User: The target is an ArnR1-like winged helix-turn-helix domain-containing protein from Candidatus Marsarchaeota group 2.

Target sequence: MERQRFDFLNLSVRGLVVLLMTKKKGYICTQDVRKLYSLHKRSKRSAGFLVNMVENGHLKRVARDRYVLTPKAELAIDLLMKRLQLLTQQEIDGKVPQMVTV

Starting nanobody: QVQLVESGGGLVQVGGSLRLSCVVSGSVSSMPLMGWYRQAPGKRREMVADIYDGGQADYAGSVKGRFTISRDNAKKTSYLQMNNVKPEDTGVYYCRLVSSRDYWGQGTQVTVSS

Computed backbone of the complex, before any changes:
Amino acid sequence: MERQRFDFLNLSVRGLVVLLMTKKKGYICTQDVRKLYSLHKRSKRSAGFLVNMVENGHLKRVARDRYVLTPKAELAIDLLMKRLQLLTQQEIDGKVPQMVTV
Amino acid sequence: QVQLVESGGGLVQVGGSLRLSCVVSGSVSSMPLMGWYRQAPGKRREMVADIYDGGQADYAGSVKGRFTISRDNAKKTSYLQMNNVKPEDTGVYYCRLVSSRDYWGQGTQVTVSS
Repeated sequence: MERQRFDFLNLSVRGLVVLLMTKKKGYICTQDVRKLYSLHKRSKRSAGFLVNMVENGHLKRVARDRYVLTPKAELAIDLLMKRLQLLTQQEIDGKVPQMVTV
Repeated sequence: QVQLVESGGGLVQVGGSLRLSCVVSGSVSSMPLMGWYRQAPGKRREMVADIYDGGQADYAGSVKGRFTISRDNAKKTSYLQMNNVKPEDTGVYYCRLVSSRDYWGQGTQVTVSS
């Protein structure tokens, strides 16, 4: 059985930013989404956004207005960050090292 | 297999202090939320405090200012410092871990005496 990869290509930029903020903060709530995207008059769109993220398997609601990363999303973000570090360390002329440098 | 073991419960006088501990054993993929709940006889289990991996905490209104939750990620442990306890704080205290699944401890009795 092949392992399921997290599909970042189906994730909006706004969704990715929310996941990264959740990783850093430990949770996210509707106020965070409103602040992040400068929502000042219409507060209800932030809740719908987070519910959609839960339905797509990116977040898990753990309490009233408290959302955390699913284990799958957390692992995927960690792997993405490690790949970006490897790629940005720049290949030595002609070849890329096969090890992750941390 | 994941197990949560509470300790530190017992008898405490009104106005006194008690510190509860919960140790997570076994392999977990992540610990985004650790918490403490309590249940008095004949009542529903209620949230007391939650602490997120980033260190931010939420409290039930009845314990705010008196109880403090903290966590030590290296020891996979959460703590509940109970200060200025009241008779209403009597009950069985359960620790909770939210990970790939929800995990609960077996509970530790706290009894507040006058």

Model: Every structure and outcome here is a model's prediction, untested by experiment.

User: Which way does predicted affinity move with Y52E/D58I?

Model: Sharply downward. In the parent's CDR2, Tyr52 rests against target Tyr27, Arg66 and Val68, while Asp58 forms a salt bridge with that arginine. The mutant has no reliable binding pose; losing the ring, the charge pair or both could be responsible.

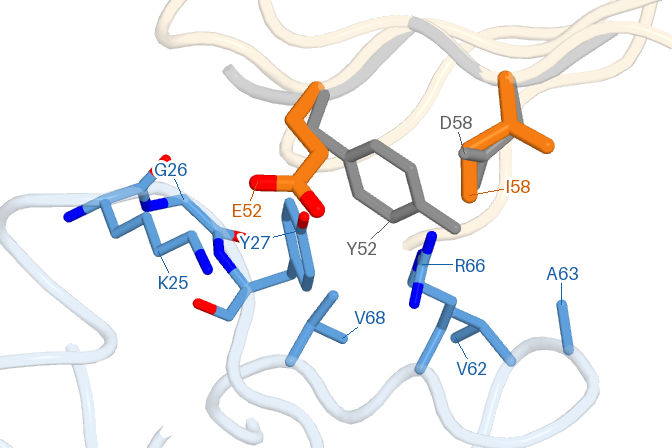
Y52E/D58I overlaid on the parent's pose, with old side chains gray, new ones orange, and target residues, including Tyr27, Arg66 and Val68, blue. Here and below, any dashes link polar atoms that lie close in one sampled model; the text counts only contacts that most of the models share.

User: Does D58G alone improve modelled recognition of the target?

Model: No, predicted recognition worsens greatly. Glycine cannot form the salt bridge to target Arg66, and no convincing complex emerges. That charge pair probably anchors CDR2, though added backbone flexibility may also hurt.

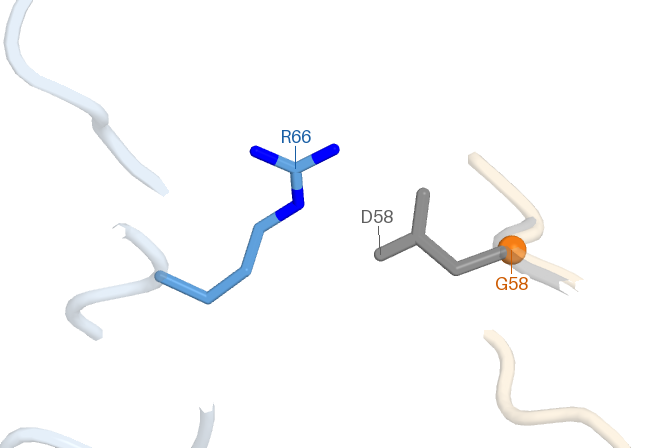
D58G overlaid on the parent's pose, beside target Arg66.

User: How would you categorise S30N/S100A: affinity-enhancing, affinity-reducing or affinity-neutral?

Model: Affinity-enhancing, as modelled, and it becomes the parent. In CDR1, Ser30 only grazed target Glu74. The longer Asn30 hydrogen-bonds to target Glu74 and the Leu69 backbone, and lies against Pro71 and Glu74. Binder Ser29 also gains contact with target Pro71, and binder Val98 with target Val62. CDR3's Ala100, like the serine, merely brushes target Lys60 and Pro71. The new bonds may explain the gain, but neither substitution is tested alone.

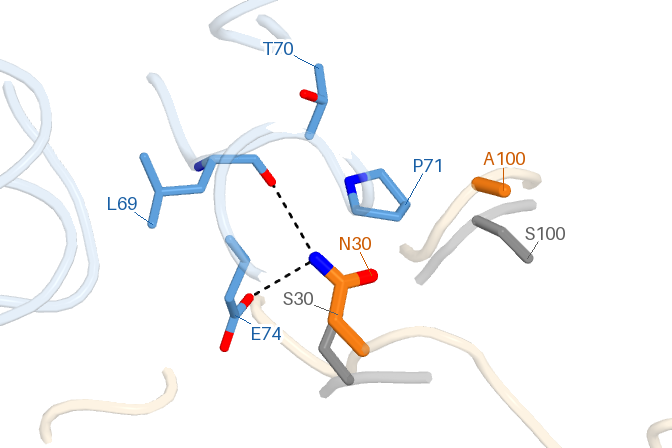
S30N/S100A with target Leu69, Thr70, Pro71 and Glu74.

User: Would D58G/S99D be expected to bind less well than this parent?

Model: Yes, far less well in the prediction. Asp58's bridge to target Arg66 goes again, and the binder cannot be placed reliably. CDR3's Ser99 made a backbone hydrogen bond to target Lys60, but since D58G was damaging alone, Asp99's effect is unclear.

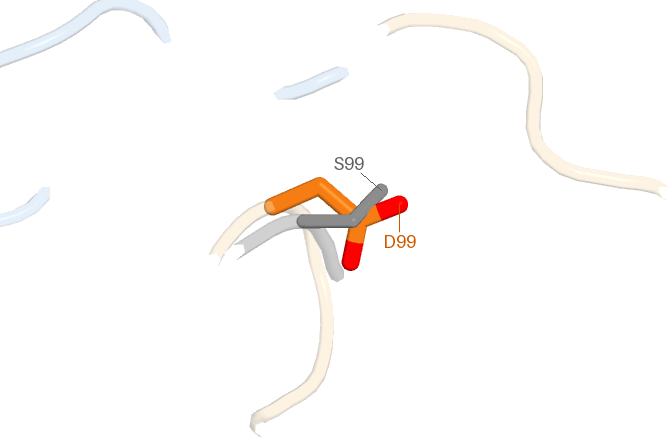
S99D overlaid on the parent's pose, with no target residue near enough to draw.

User: Where does affinity go with S29G/Y52E?

Model: Steeply downward, by prediction. Ser29 lay against target Pro71, and Tyr52 against target Tyr27, Arg66 and Val68; the mutant finds no dependable pose. Glutamate probably replaces a broad ring poorly, even beside an arginine, although the CDR1 glycine may contribute.

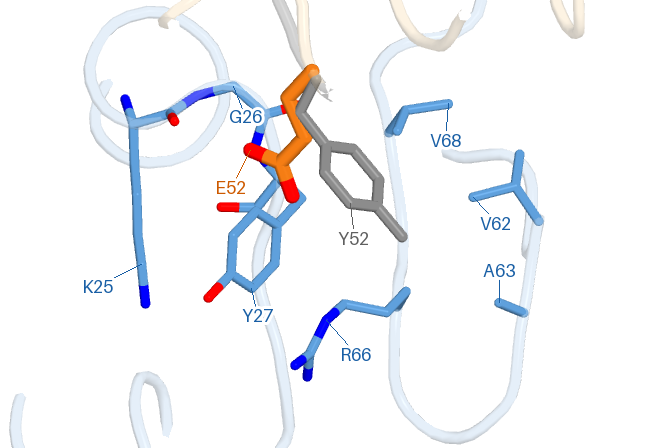
Y52E overlaid on the parent's pose, among target Tyr27, Arg66 and Val68.

User: Does D53S/R101G confer improved recognition?

Model: Yes, predicted recognition improves, and both substitutions carry forward. CDR2's Asp53 sat near the similarly negative target Glu74; neutral Ser53 lightly touches target Gly26. Position 101 in CDR3 skims target Lys60 before and after, while binder Asp102 loses its salt bridge to that lysine. Reduced charge repulsion at either substituted position is plausible, but their effects are not separated.

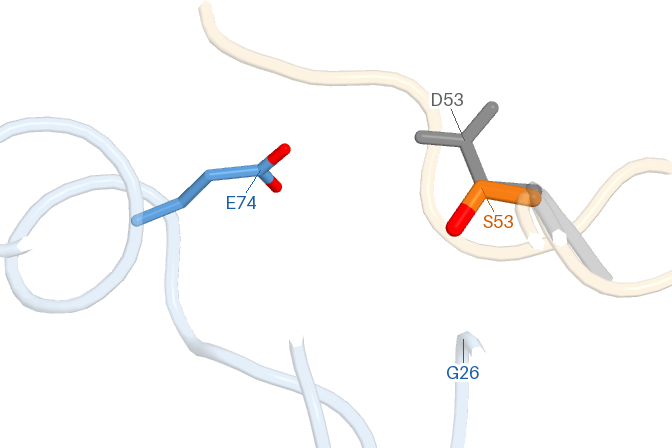
D53S with target Gly26 and Glu74.

User: Is P32G affinity-enhancing, affinity-reducing or affinity-neutral?

Model: Strongly affinity-reducing in the model. CDR1's Pro32 sat against target Val68, and with glycine the binding mode becomes uncertain. Proline likely supplies both a nonpolar contact and loop rigidity.

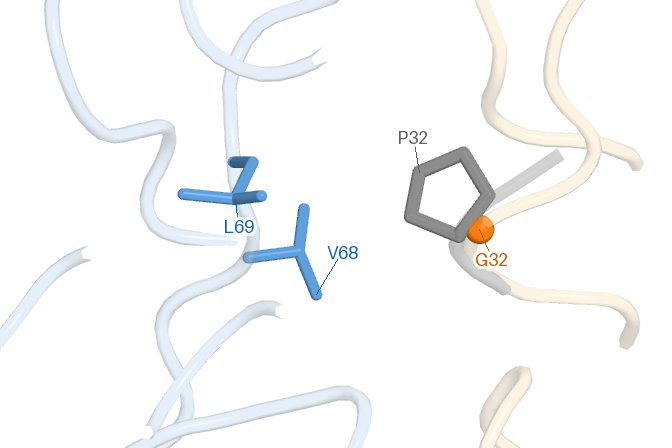
P32G with target Val68 and Leu69.

User: Would Y52R/A100P bind less well than the parent?

Model: Yes, predicted binding is much weaker. Tyr52 covered target Gly26, Tyr27, Val62, Arg66 and Val68, whereas Ala100 hardly reached target Lys60 and Pro71. No trustworthy pose remains. Arginine may repel target Arg66, and proline may distort CDR3.

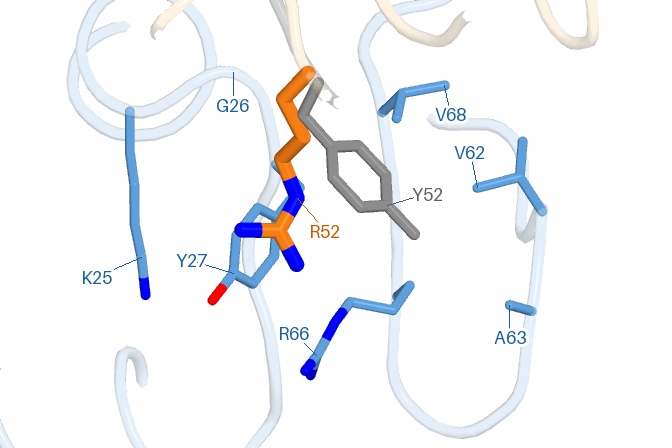
Y52R overlaid on the parent's pose, among target Tyr27, Val62, Arg66 and Val68.

User: In which direction does S53Y/G54A move affinity?

Model: Far downward, as computed. Ser53's light touch on target Gly26 gives way to a tyrosine with no stable contact. Ala54 grazes target Lys24, Lys25 and Gly26, as glycine did. These contacts explain little; perhaps this CDR2 turn needs small residues.

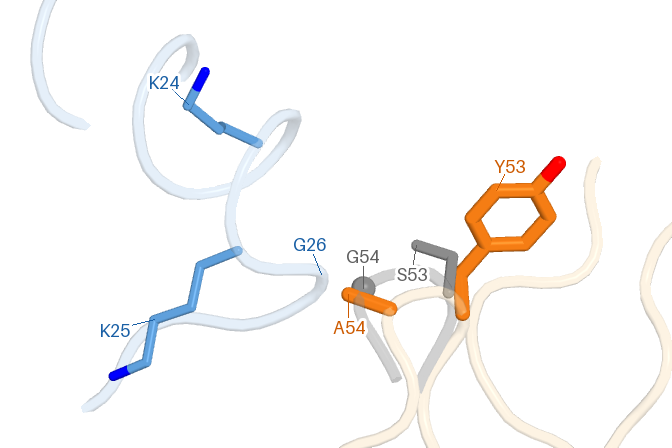
S53Y/G54A with target Lys24, Lys25 and Gly26.

User: Does Q56D improve recognition of the target?

Model: Yes, modelled recognition improves, making this mutant the parent. Both glutamine and aspartate at this CDR2 position lean on target Tyr27, so contacts alone do not explain the gain. A negative charge may suit a target surface bearing Lys25 and Arg66.

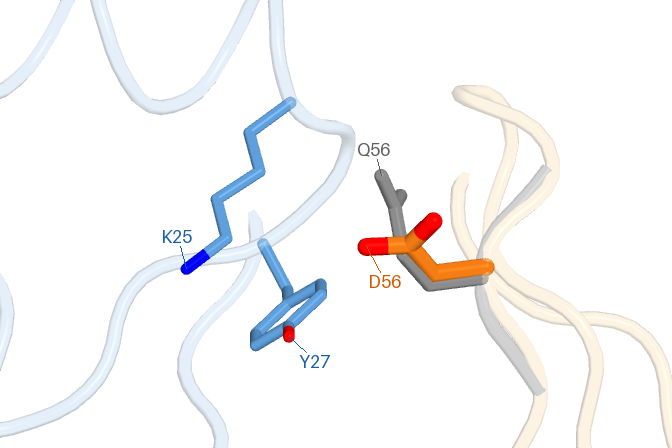
Q56D with target Lys25 and Tyr27.

User: Which category fits Y52R/G54K: enhancing, reducing or neutral?

Model: It is predicted to be severely affinity-reducing. Tyr52's ring is lost from target Gly26, Tyr27, Arg66 and Val68, and lysine replaces a glycine that skirted target Lys24, Lys25 and Gly26. The binder has no clear placement, plausibly because both substitutions bring positive charge to a positive surface.

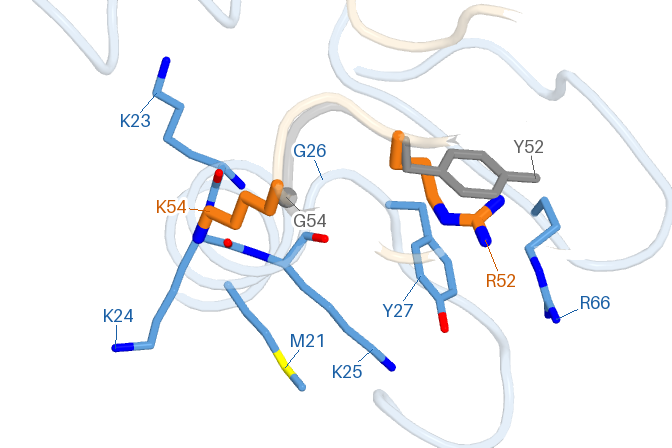
Y52R/G54K overlaid on the parent's pose, near target Lys24, Lys25, Tyr27 and Arg66.

User: Would the N30Y mutant bind less well?

Model: No, it is expected to bind about as well, and the parent keeps Asn30. Tyrosine retains the hydrogen bond to the target's Leu69 backbone and contact with Pro71 and Glu74, adding packing against Leu69. That may offset what disappears: the Glu74 hydrogen bond, binder Ser29's contact with target Pro71, and binder Tyr52's with target Gly26.

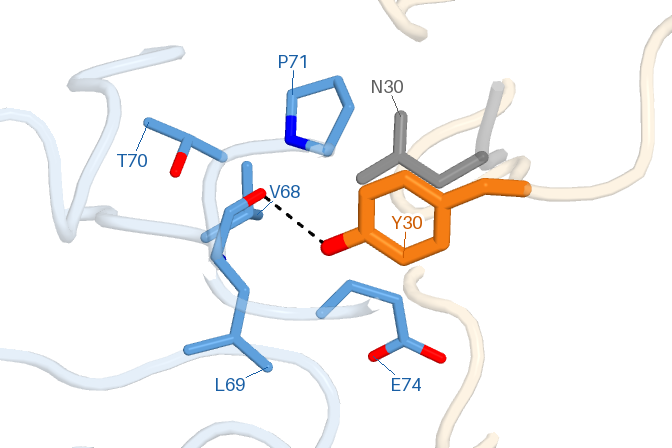
N30Y with target Leu69, Pro71 and Glu74.

User: Which way does affinity shift with Y52W/V98F?

Model: Predicted affinity drops sharply. Tyr52 fitted against target Gly26, Tyr27, Arg66 and Val68, and CDR3's Val98 against target Lys60 and Val62. The mutant yields no credible pose, suggesting that one or both larger side chains cannot fit.

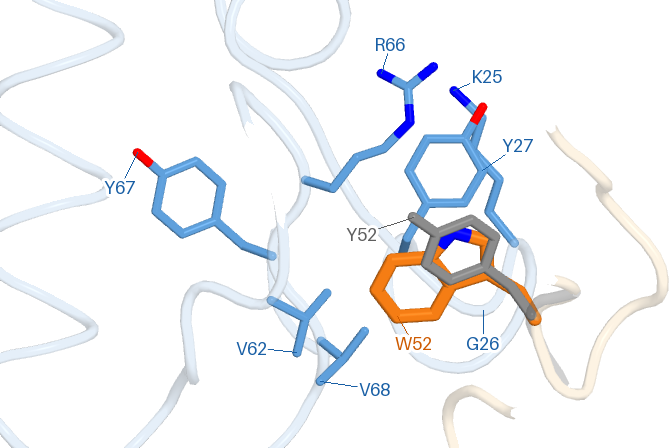
Y52W overlaid on the parent's pose, among target Tyr27, Arg66 and Val68.

User: Does Y52F/D58W give better recognition?

Model: No, computed recognition is far worse. Phenylalanine keeps the ring that met target Tyr27, Arg66 and Val68, but tryptophan cannot replace Asp58's salt bridge to that arginine, and the pose becomes unreliable. Losing the bridge could suffice, so the value of Tyr52's hydroxyl remains unknown.

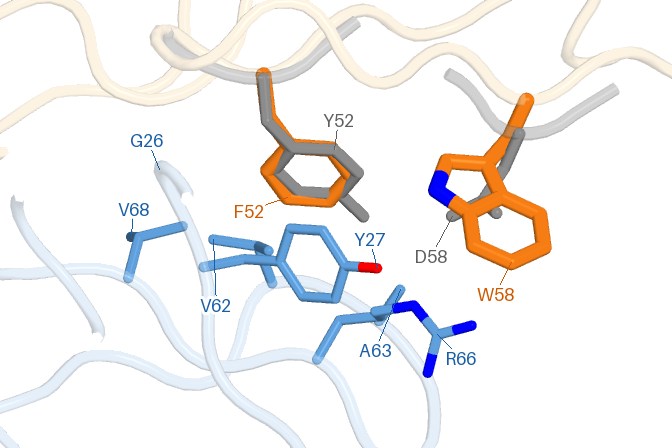
Y52F/D58W with target Tyr27, Arg66 and Val68.

User: How would you categorise D102E's effect on affinity?

Model: Roughly affinity-neutral in the model, so Asp102 stays. The aspartate only brushed target Lys60, glutamate makes no lasting contact, and binder Val98 loses its packing against target Val62. This CDR3 acid seems peripheral.

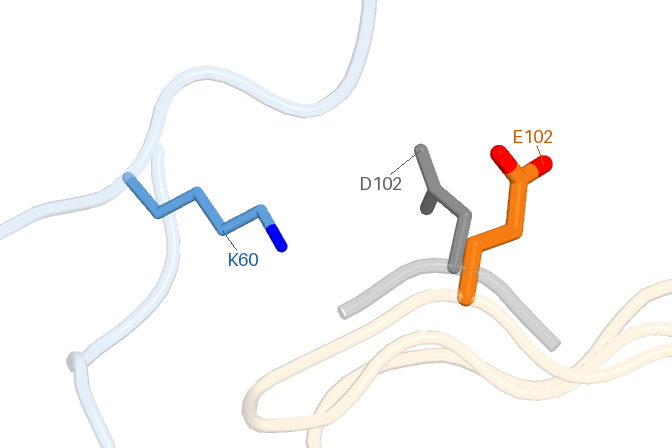
D102E with target Lys60.

User: Would P32W/R96W bind less well than the parent?

Model: Yes, much less well, as predicted. Pro32 rested on target Val68, and CDR3's Arg96 scarcely met target Val62; with two tryptophans, no well-defined complex results. Losing proline may matter, as with P32G, but added bulk at either position could too.

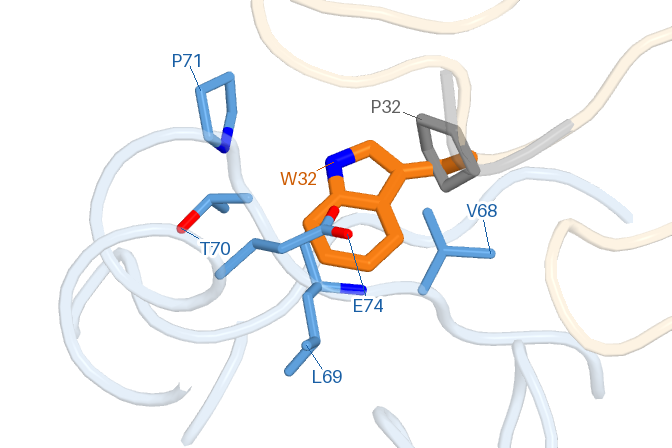
P32W overlaid on the parent's pose, near target Val68, Leu69 and Pro71.

User: Which design is best overall?

Model: The one carrying S30N/D53S/Q56D/S100A/R101G. It is predicted to bind far better than the starting nanobody, with moderate confidence in its modelled interface.

Final sequence: QVQLVESGGGLVQVGGSLRLSCVVSGSVSNMPLMGWYRQAPGKRREMVADIYSGGDADYAGSVKGRFTISRDNAKKTSYLQMNNVKPEDTGVYYCRLVSAGDYWGQGTQVTVSS

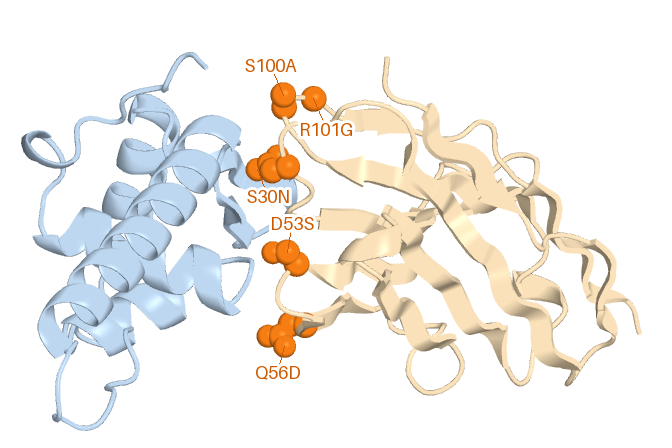
The whole final complex, with the target pale blue, the binder pale orange, and side chains differing from the start as orange spheres.

User: What does this target want from a binder?

Model: The predictions favor a CDR2 with aspartate at 58, paired with target Arg66, and tyrosine at 52, spread across target Gly26, Tyr27, Arg66 and Val68. The case for Tyr52 is less direct, since it never changes alone. They also favor aspartate at 56, beside target Tyr27, and small, neutral residues at 53 and 54.

In CDR1, they favor proline at 32 against target Val68, and asparagine or tyrosine at 30, hydrogen-bonding to the target's Leu69 backbone. Binder Ser29 on target Pro71, binder Leu33 on target Val62, and binder Val98 on target Lys60 and Val62 complete the interface.

They argue most clearly against removing Asp58 or Pro32. More tentatively, because the evidence comes from paired substitutions, they discourage charge at 52, an acid at 53, and extra bulk at 52 to 54 or 98.